The target is an archaeal sulfurtransferase of the TusA family. Its site is made mostly of β-strands and the N-terminus, where hydrophobic side chains lie among charged ones.

Target sequence: MNIIDVRGDICPVPLLKCVKEIKKMKKGEILVVISDHPPAKRSIPIEMTEQGHKFKIYEKGPEFKIEIVVS

The binder is a nanobody, starting from this sequence: QVQLVESGGGLVQAGGSLRLSCAVSGRTSSVQLVGWFRQAPGKEREFVAGIVWSTGFSYVADSAKGRFTISRDNAKNSVYLQMDSLKPEDTALYYCAAQVPRDVLKVENDGYYDYWGQGTQVTVSS

Computed backbone of the complex, before any changes:
């Protein structure tokens, strides 16, 4: 399980960091993206769906995490 | 730069509980993830649980899920491992460890932890 903390980043940086890290990861590994930028809650899932990865979103106040299973 | 001190280990009967503490001192701004690991004699060190310091997002290994809970107390710069329903196979030396801020944190990978405590022994008798 890898964690990237992209709180404070705004579009397109959260998505770019997520995609960059996924490229280094193997099938079945989990990436956790921690963000406080609401547009990333939509843009990251769209890209993960296009790449065929499964994900879940969890919210905690103004922050959220996206758990992505690399496919 | 960062020091970690575990406490709360001991001898307990199966089915019992223990609460381990990890006191974090020094440059506490250099701590982003705290993890608990354990190592039994003749076995490899394994991940038990971890917590992201600033958010409180926590993770528990499958072997401990439902029995162990990790928490933090920011005011005391401490992380706790509450261990319930203890089994003899939980017998091990328990370590807390910390990762500094970095682009990628690897939760279960002990090679990514920069600072380690000396450990506290947990012994569960049958």
């Amino acid at each position: 399980m890898n964690i990237i903390d992209v709180r404070g980043d705004i579009c397109p940086v959260p998505l770019l960091k997520c995609v960059k890290e996924i490229k280094k990861m193997k099938k079945g590994e989990i990436l956790v993206v921690i963000s406080d930028h609401p547009p990333a809650k939509r843009s990251i899932p769209i890209e993960m769906t296009e790449q065929g990865h499964k994900f879940k979103i969890y919210e905690k106040g103004p922050e959220f995490k996206i758990e992505i299973v690399v496919s | 730069q960062v020091q970690l001190v575990e406490s709360g280990g001991g001898l307990v009967q199966a089915g019992g509980s223990l609460r381990l503490s990890c006191a974090v001192s020094g440059r506490t701004s250099s701590v982003q993830l705290v993890g608990w690991f354990r190592q039994a004699p003749g076995k490899e060190r394994e991940f038990v649980a971890g917590i992201v310091w600033s958010t409180g997002f926590s993770y528990v290994a499958d072997s401990a899920k439902g029995r162990f809970t990790i928490s933090r107390d920011n005011a005391k710069n401490s992380v706790y491992l509450q261990m319930d329903s203890l089994k003899p196979e939980d017998t091990a030396l328990y370590y807390c460890a910390a990762q500094v801020p970095r682009d990628v944190l690897k939760v279960e990978n002990d090679g990514y932890y920069d600072y380690w405590g000396q450990g506290t022994q947990v012994t569960v008798s049958s």

Nothing here is measured in the laboratory: structures and outcomes alike are computed. Residues are numbered sequentially along each chain, not by an antibody scheme.

In the starting design, our first lead, CDR2 lies against target Ile34 and reaches Arg7, Lys60 and Lys65. CDR3 pairs backbone to backbone with target Met1 and Ile3.

What happens with T55Y+V104N, one edit in each loop?

Prediction: The candidate ranks far lower than the start. Binder Thr55 has a backbone hydrogen bond to target Lys60, and binder Val104 rests against target Asn2 and Glu21. The edited nanobody cannot be placed reliably, so crowding by tyrosine and poorer packing by asparagine are only guesses.

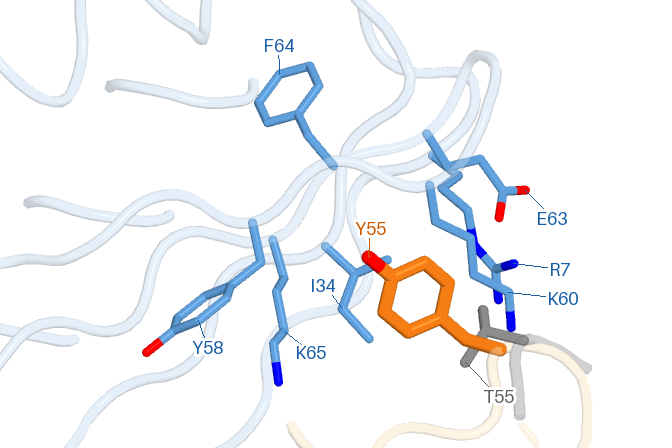
T55Y near target Arg7, Lys60 and Glu63, with the old side chain gray, the new one orange and target residues blue. Dashes in these pictures mark polar contacts in a single prediction; the text goes by what most predictions agree on, which may be fewer bonds.

How does S54Y+F57A fare, adding one ring to CDR2 and removing another?

Prediction: It ranks lower. Binder Ser54 hydrogen-bonds to target Arg7, which tyrosine only grazes. Binder Phe57 covers target Ile34, Lys60 and Lys65, whereas alanine just reaches Lys65. Either loss could account for the drop.

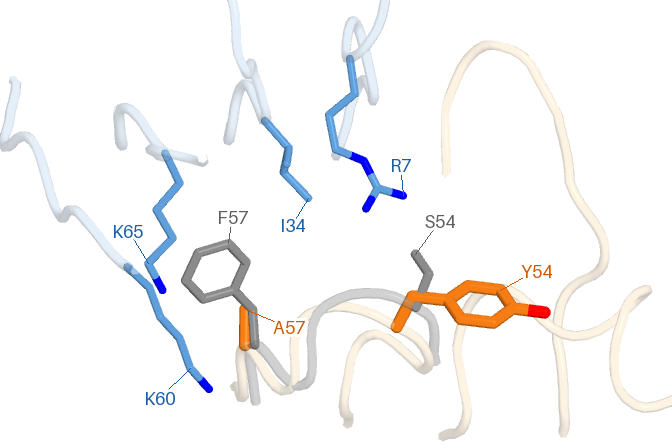
S54Y+F57A beside target Arg7, Ile34, Lys60 and Lys65.

What if two CDR2 side chains become more polar, with F57Y+Y59Q?

Prediction: Binding is far less likely, by the model, and no dependable pose emerges. Binder position 57 keeps a ring, but position 59 gives up the one lying on target Met1 and Ile3. That seems the greater chemical change, though the edits are not separated.

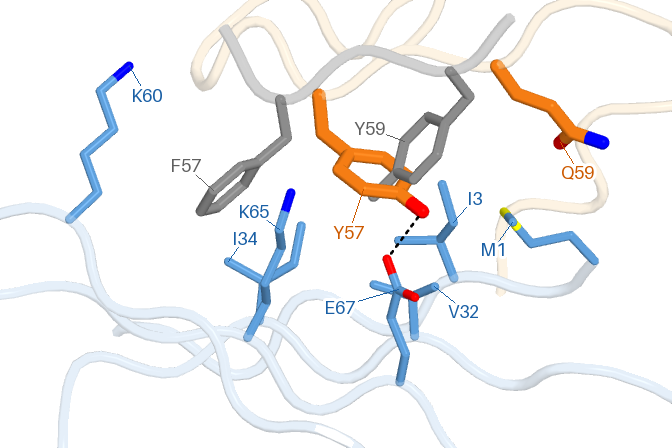
F57Y+Y59Q with target Met1, Ile3, Ile34 and Lys65.

And if two CDR2 side chains grow, with S54N+F57W?

Prediction: This candidate ranks higher. Binder Asn54 keeps the hydrogen bond to target Arg7. Tryptophan retains target Ile34, Lys60 and Lys65 and extends to Tyr58 and Glu59. Its broader ring plausibly suits a surface of isoleucine and the hydrocarbon stems of lysines. Both edits pass into the current lead.

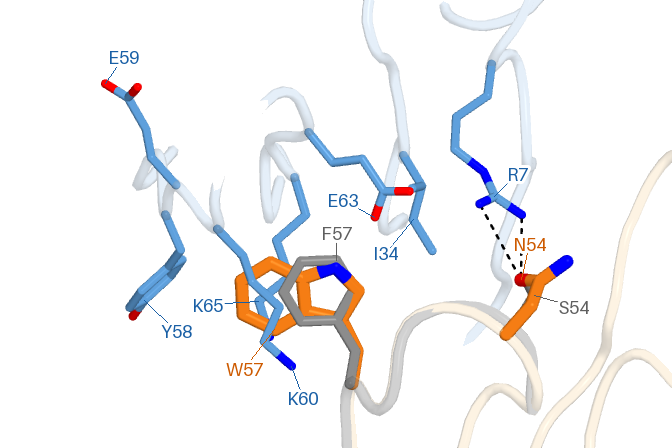
S54N+F57W among target Arg7, Ile34, Tyr58, Glu59, Lys60 and Lys65.

What comes of N54E+T55V, which puts an acid beside a hydrophobic residue?

Prediction: Predicted affinity is higher. At binder position 54, the hydrogen bond to target Arg7 becomes a salt bridge. Valine, shaped much like threonine, preserves the packing against target Arg7 and Glu63 and the backbone bond to Lys60. Binder Gly56 adds its own backbone bond to that lysine. Charge pairing and a better-seated loop may both contribute, and both edits are kept.

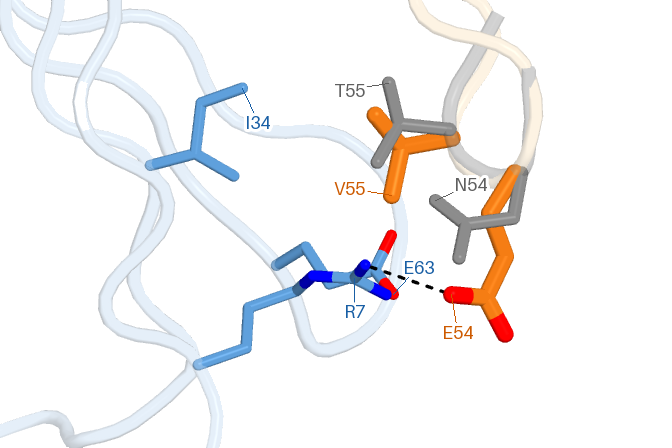
N54E+T55V next to target Arg7, Ile34 and Glu63.

Turning to CDR3, what does P101D+R102K do?

Prediction: The candidate is more likely to bind, by the model, and becomes the current lead. Neither position touches the target steadily, before or after. Elsewhere, binder Gln32 loses its hydrogen bond to target Asp5, and binder Lys106 loosens from target Asn2. The contacts do not explain this gain.

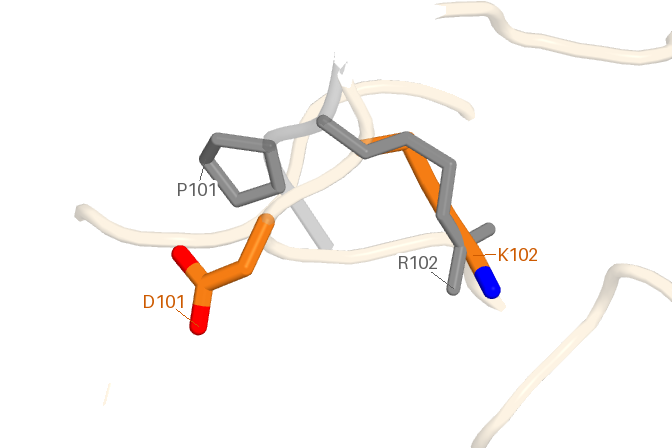
P101D+R102K, with no target residue near enough to draw.

Where does V55H+E108L land?

Prediction: It ranks far below the current lead. Histidine makes hydrogen bonds that valine cannot, to target Asp5, Arg7 and Glu63, and meets Ile34, while binder Val52 loses that isoleucine. Binder Glu108 lies against target Met1 and hydrogen-bonds to its backbone; leucine lacks the polar group and scarcely touches it. The losses appear to outweigh the new bonds.

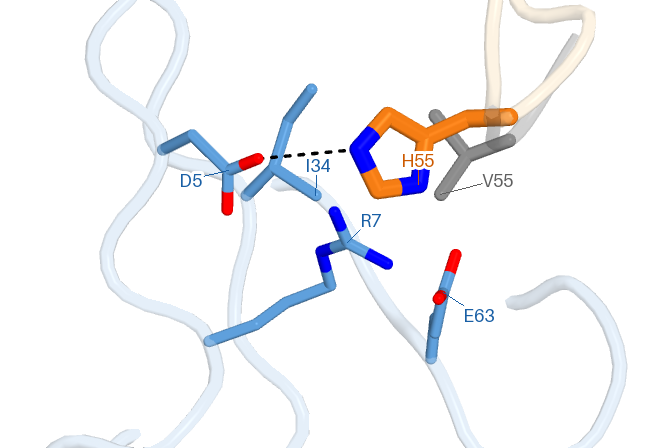
V55H amid target Asp5, Arg7, Ile34 and Glu63.

What would you expect from D103E+E108I, both in CDR3?

Prediction: Predicted affinity is much lower. Either acid at binder position 103 only brushes target Ile3 and Ile4. Binder Ile108 has no lasting contact, so glutamate's hold on target Met1 is gone. That loss, shared with the previous candidate, suggests Glu108 matters.

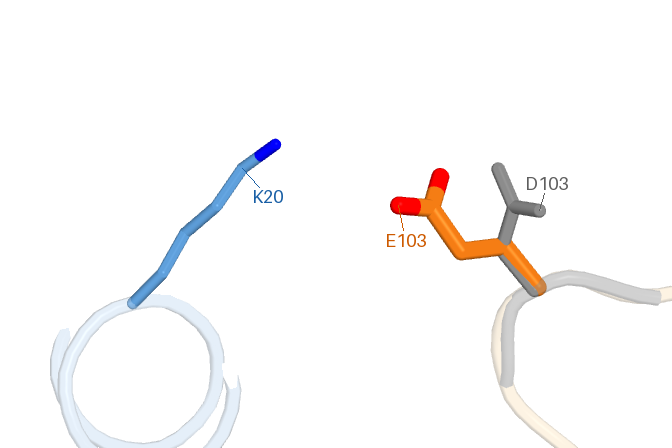
D103E with target Lys20.

How about W57E+Y59I, which brings an acid near the target's lysines?

Prediction: By the model, it is far less likely to bind. Binder Glu57 forms a salt bridge with target Lys65 but gives up tryptophan's contacts with Ile34, Lys60, Glu63 and Phe64. Binder Ile59 keeps target Met1, losing Ile3 and tyrosine's hydrogen bond to Lys65. Binder Val52 and Val55 lose contacts too. A charge pair seems a poor substitute for broad packing.

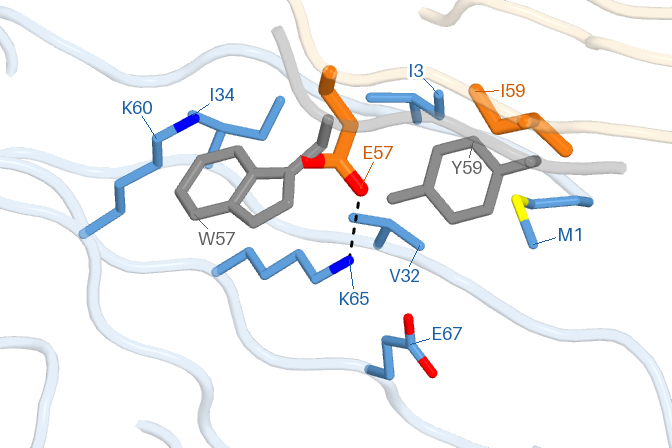
W57E+Y59I facing target Met1, Ile3, Ile34, Lys60 and Lys65.

Suppose CDR2 gives up a tyrosine and CDR3 gains one: what does Y59Q+V107Y yield?

Prediction: It ranks far lower, with no trustworthy pose. In the current lead, binder Tyr59 and Val107 share target Met1 and Ile3. Glutamine may cover that hydrophobic patch poorly, and a ring at 107 may crowd it.

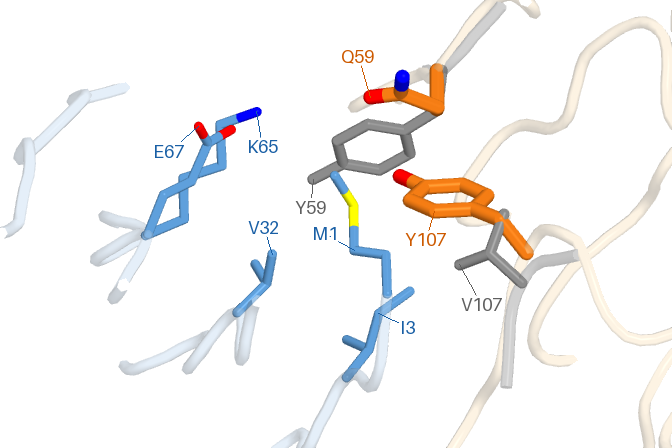
Y59Q+V107Y around target Met1, Ile3, Val32 and Lys65.

What is the effect of W57D+L105Y?

Prediction: Predicted affinity is far lower, and the model finds no convincing placement. A small acid replaces the binder's broad tryptophan ring, while tyrosine replaces a leucine that both rests on target Ile3 and pairs with its backbone. Either could unsettle the interface.

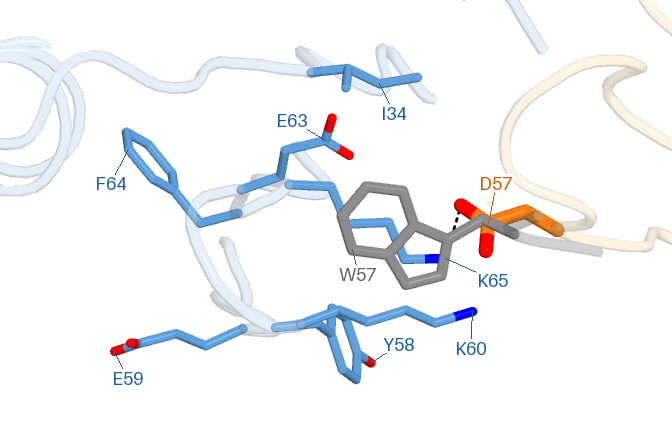
W57D by target Ile34, Lys60, Phe64 and Lys65.

How do two conservative edits, V52I+K106R, compare with the current lead?

Prediction: The candidate ranks far lower. Binder Ile52 keeps valine's contact with target Ile34 and adds Ile3. Binder Arg106, like lysine, only skims target Met1 and Asn2. These contacts leave so large a fall unexplained.

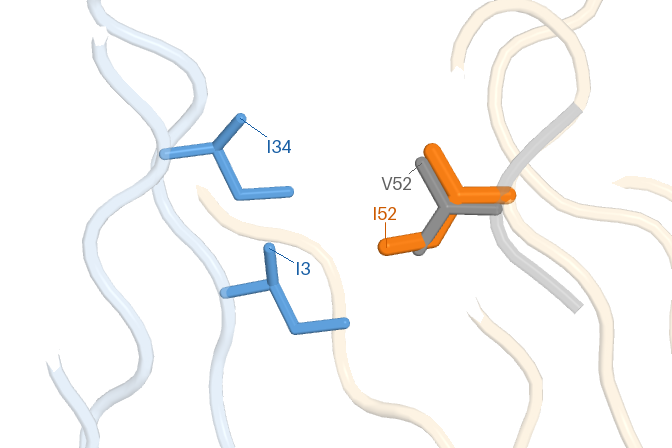
V52I alongside target Ile3 and Ile34.

What follows from W57N+V107Y?

Prediction: The model makes binding much less likely and gives no reliable pose. Asparagine is probably too small to span target Ile34, Lys60 and Lys65 as tryptophan does. Tyrosine may also disturb the backbone pairing between binder position 107 and target Met1.

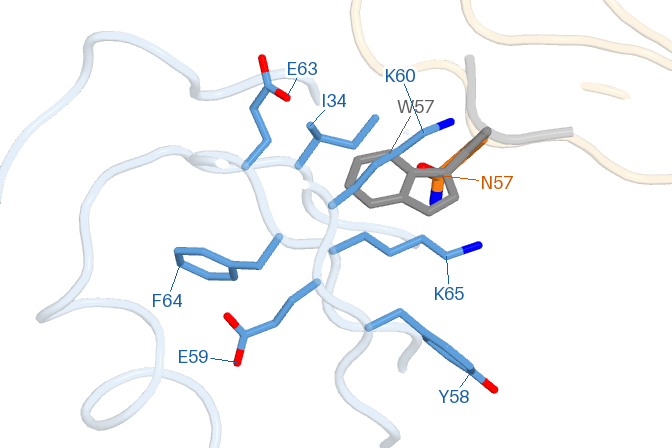
W57N laid onto the earlier design's pose, near target Ile34, Lys60 and Lys65.

Which way does W57P+Y59K move the design?

Prediction: It ranks much lower. Of the target residues the two rings cover, binder Pro57 retains only Ile34 and binder Lys59 only Met1. Binder Val52 and Val55 also shed contacts, including the backbone bond to target Lys60, which suggests the rings help seat the whole loop.

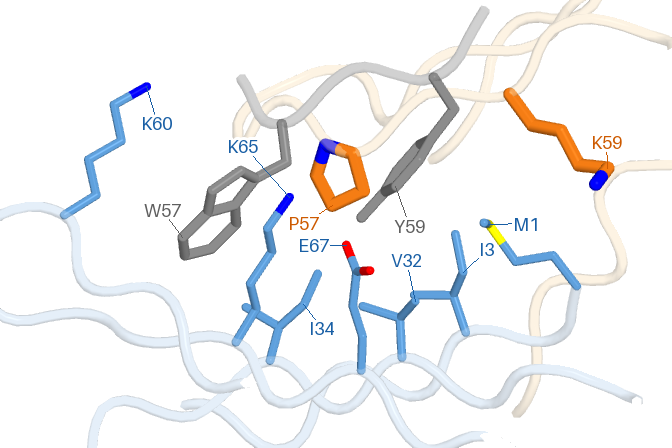
W57P+Y59K with target Met1, Ile3, Ile34, Lys60 and Lys65.

What if two starting residues return, through W57F+D101P?

Prediction: Predicted affinity is lower. Phenylalanine keeps most of tryptophan's contacts but misses target Glu63, and binder position 101 still has no steady partner. Binder Gln32 regains target Asp5 and some packing shifts, while binder Val55 and Tyr59 lose hydrogen bonds to target Lys60 and Lys65. Either reversal could be responsible.

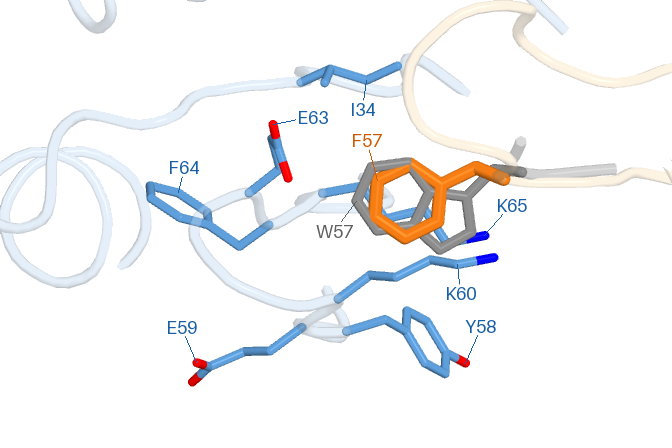
W57F beside target Ile34, Lys60, Glu63, Phe64 and Lys65.

How does the design respond to Y59P+V107L?

Prediction: It is far less likely to bind, by the model. Binder Leu107 preserves valine's contacts, but Pro59 holds none of tyrosine's. Binder Trp57 now reaches target Met1, Ile3 and Val32, and binder Val55 and Gly56 lose their backbone bonds to target Lys60. This looks like a displaced CDR2, with proline the likelier cause.

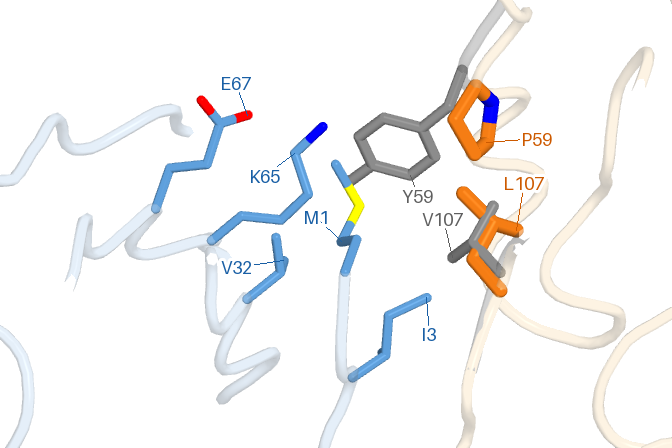
Y59P+V107L near target Met1, Ile3, Val32 and Lys65.

The best design overall carries S54E+T55V+F57W+P101D+R102K. It ranks far higher than the start, and its interface is predicted with confidence.

Final sequence: QVQLVESGGGLVQAGGSLRLSCAVSGRTSSVQLVGWFRQAPGKEREFVAGIVWEVGWSYVADSAKGRFTISRDNAKNSVYLQMDSLKPEDTALYYCAAQVDKDVLKVENDGYYDYWGQGTQVTVSS

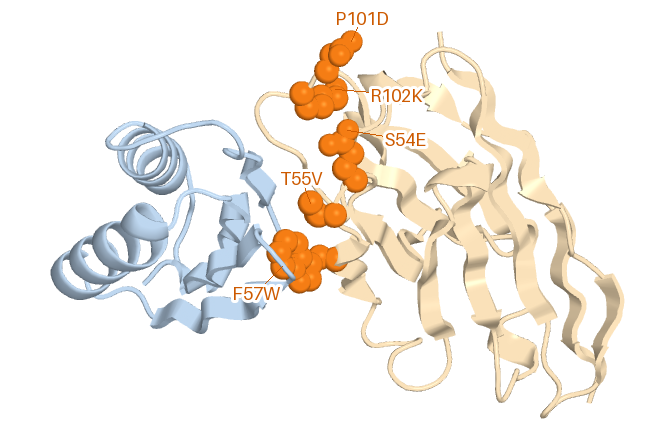
The whole final complex, with the target pale blue, the binder pale orange and side chains that differ from the start as orange spheres.

What does this target want from a binder? In CDR2, the predictions favor an acid at 54 facing target Arg7, compact valines at 52 and 55, and backbone bonds from 55 and 56 to target Lys60. They favor tryptophan at 57 across target Ile34 and the lysines, and tyrosine at 59 to cover target Met1 and Ile3 while hydrogen-bonding to Lys65.

In CDR3, they favor keeping aliphatic Val104, Leu105 and Val107 along the target's N-terminal stretch, with Glu108 bonded to the backbone of target Met1. Binder Asp101 and Lys102 are favored as a pair, without direct contact.

Because the edits come in pairs, each single preference is an inference. Still, the predictions argue against small or charged residues at 57, losing the ring at 59, bulky rings at 55, 105 or 107, and hydrophobic replacements at 108.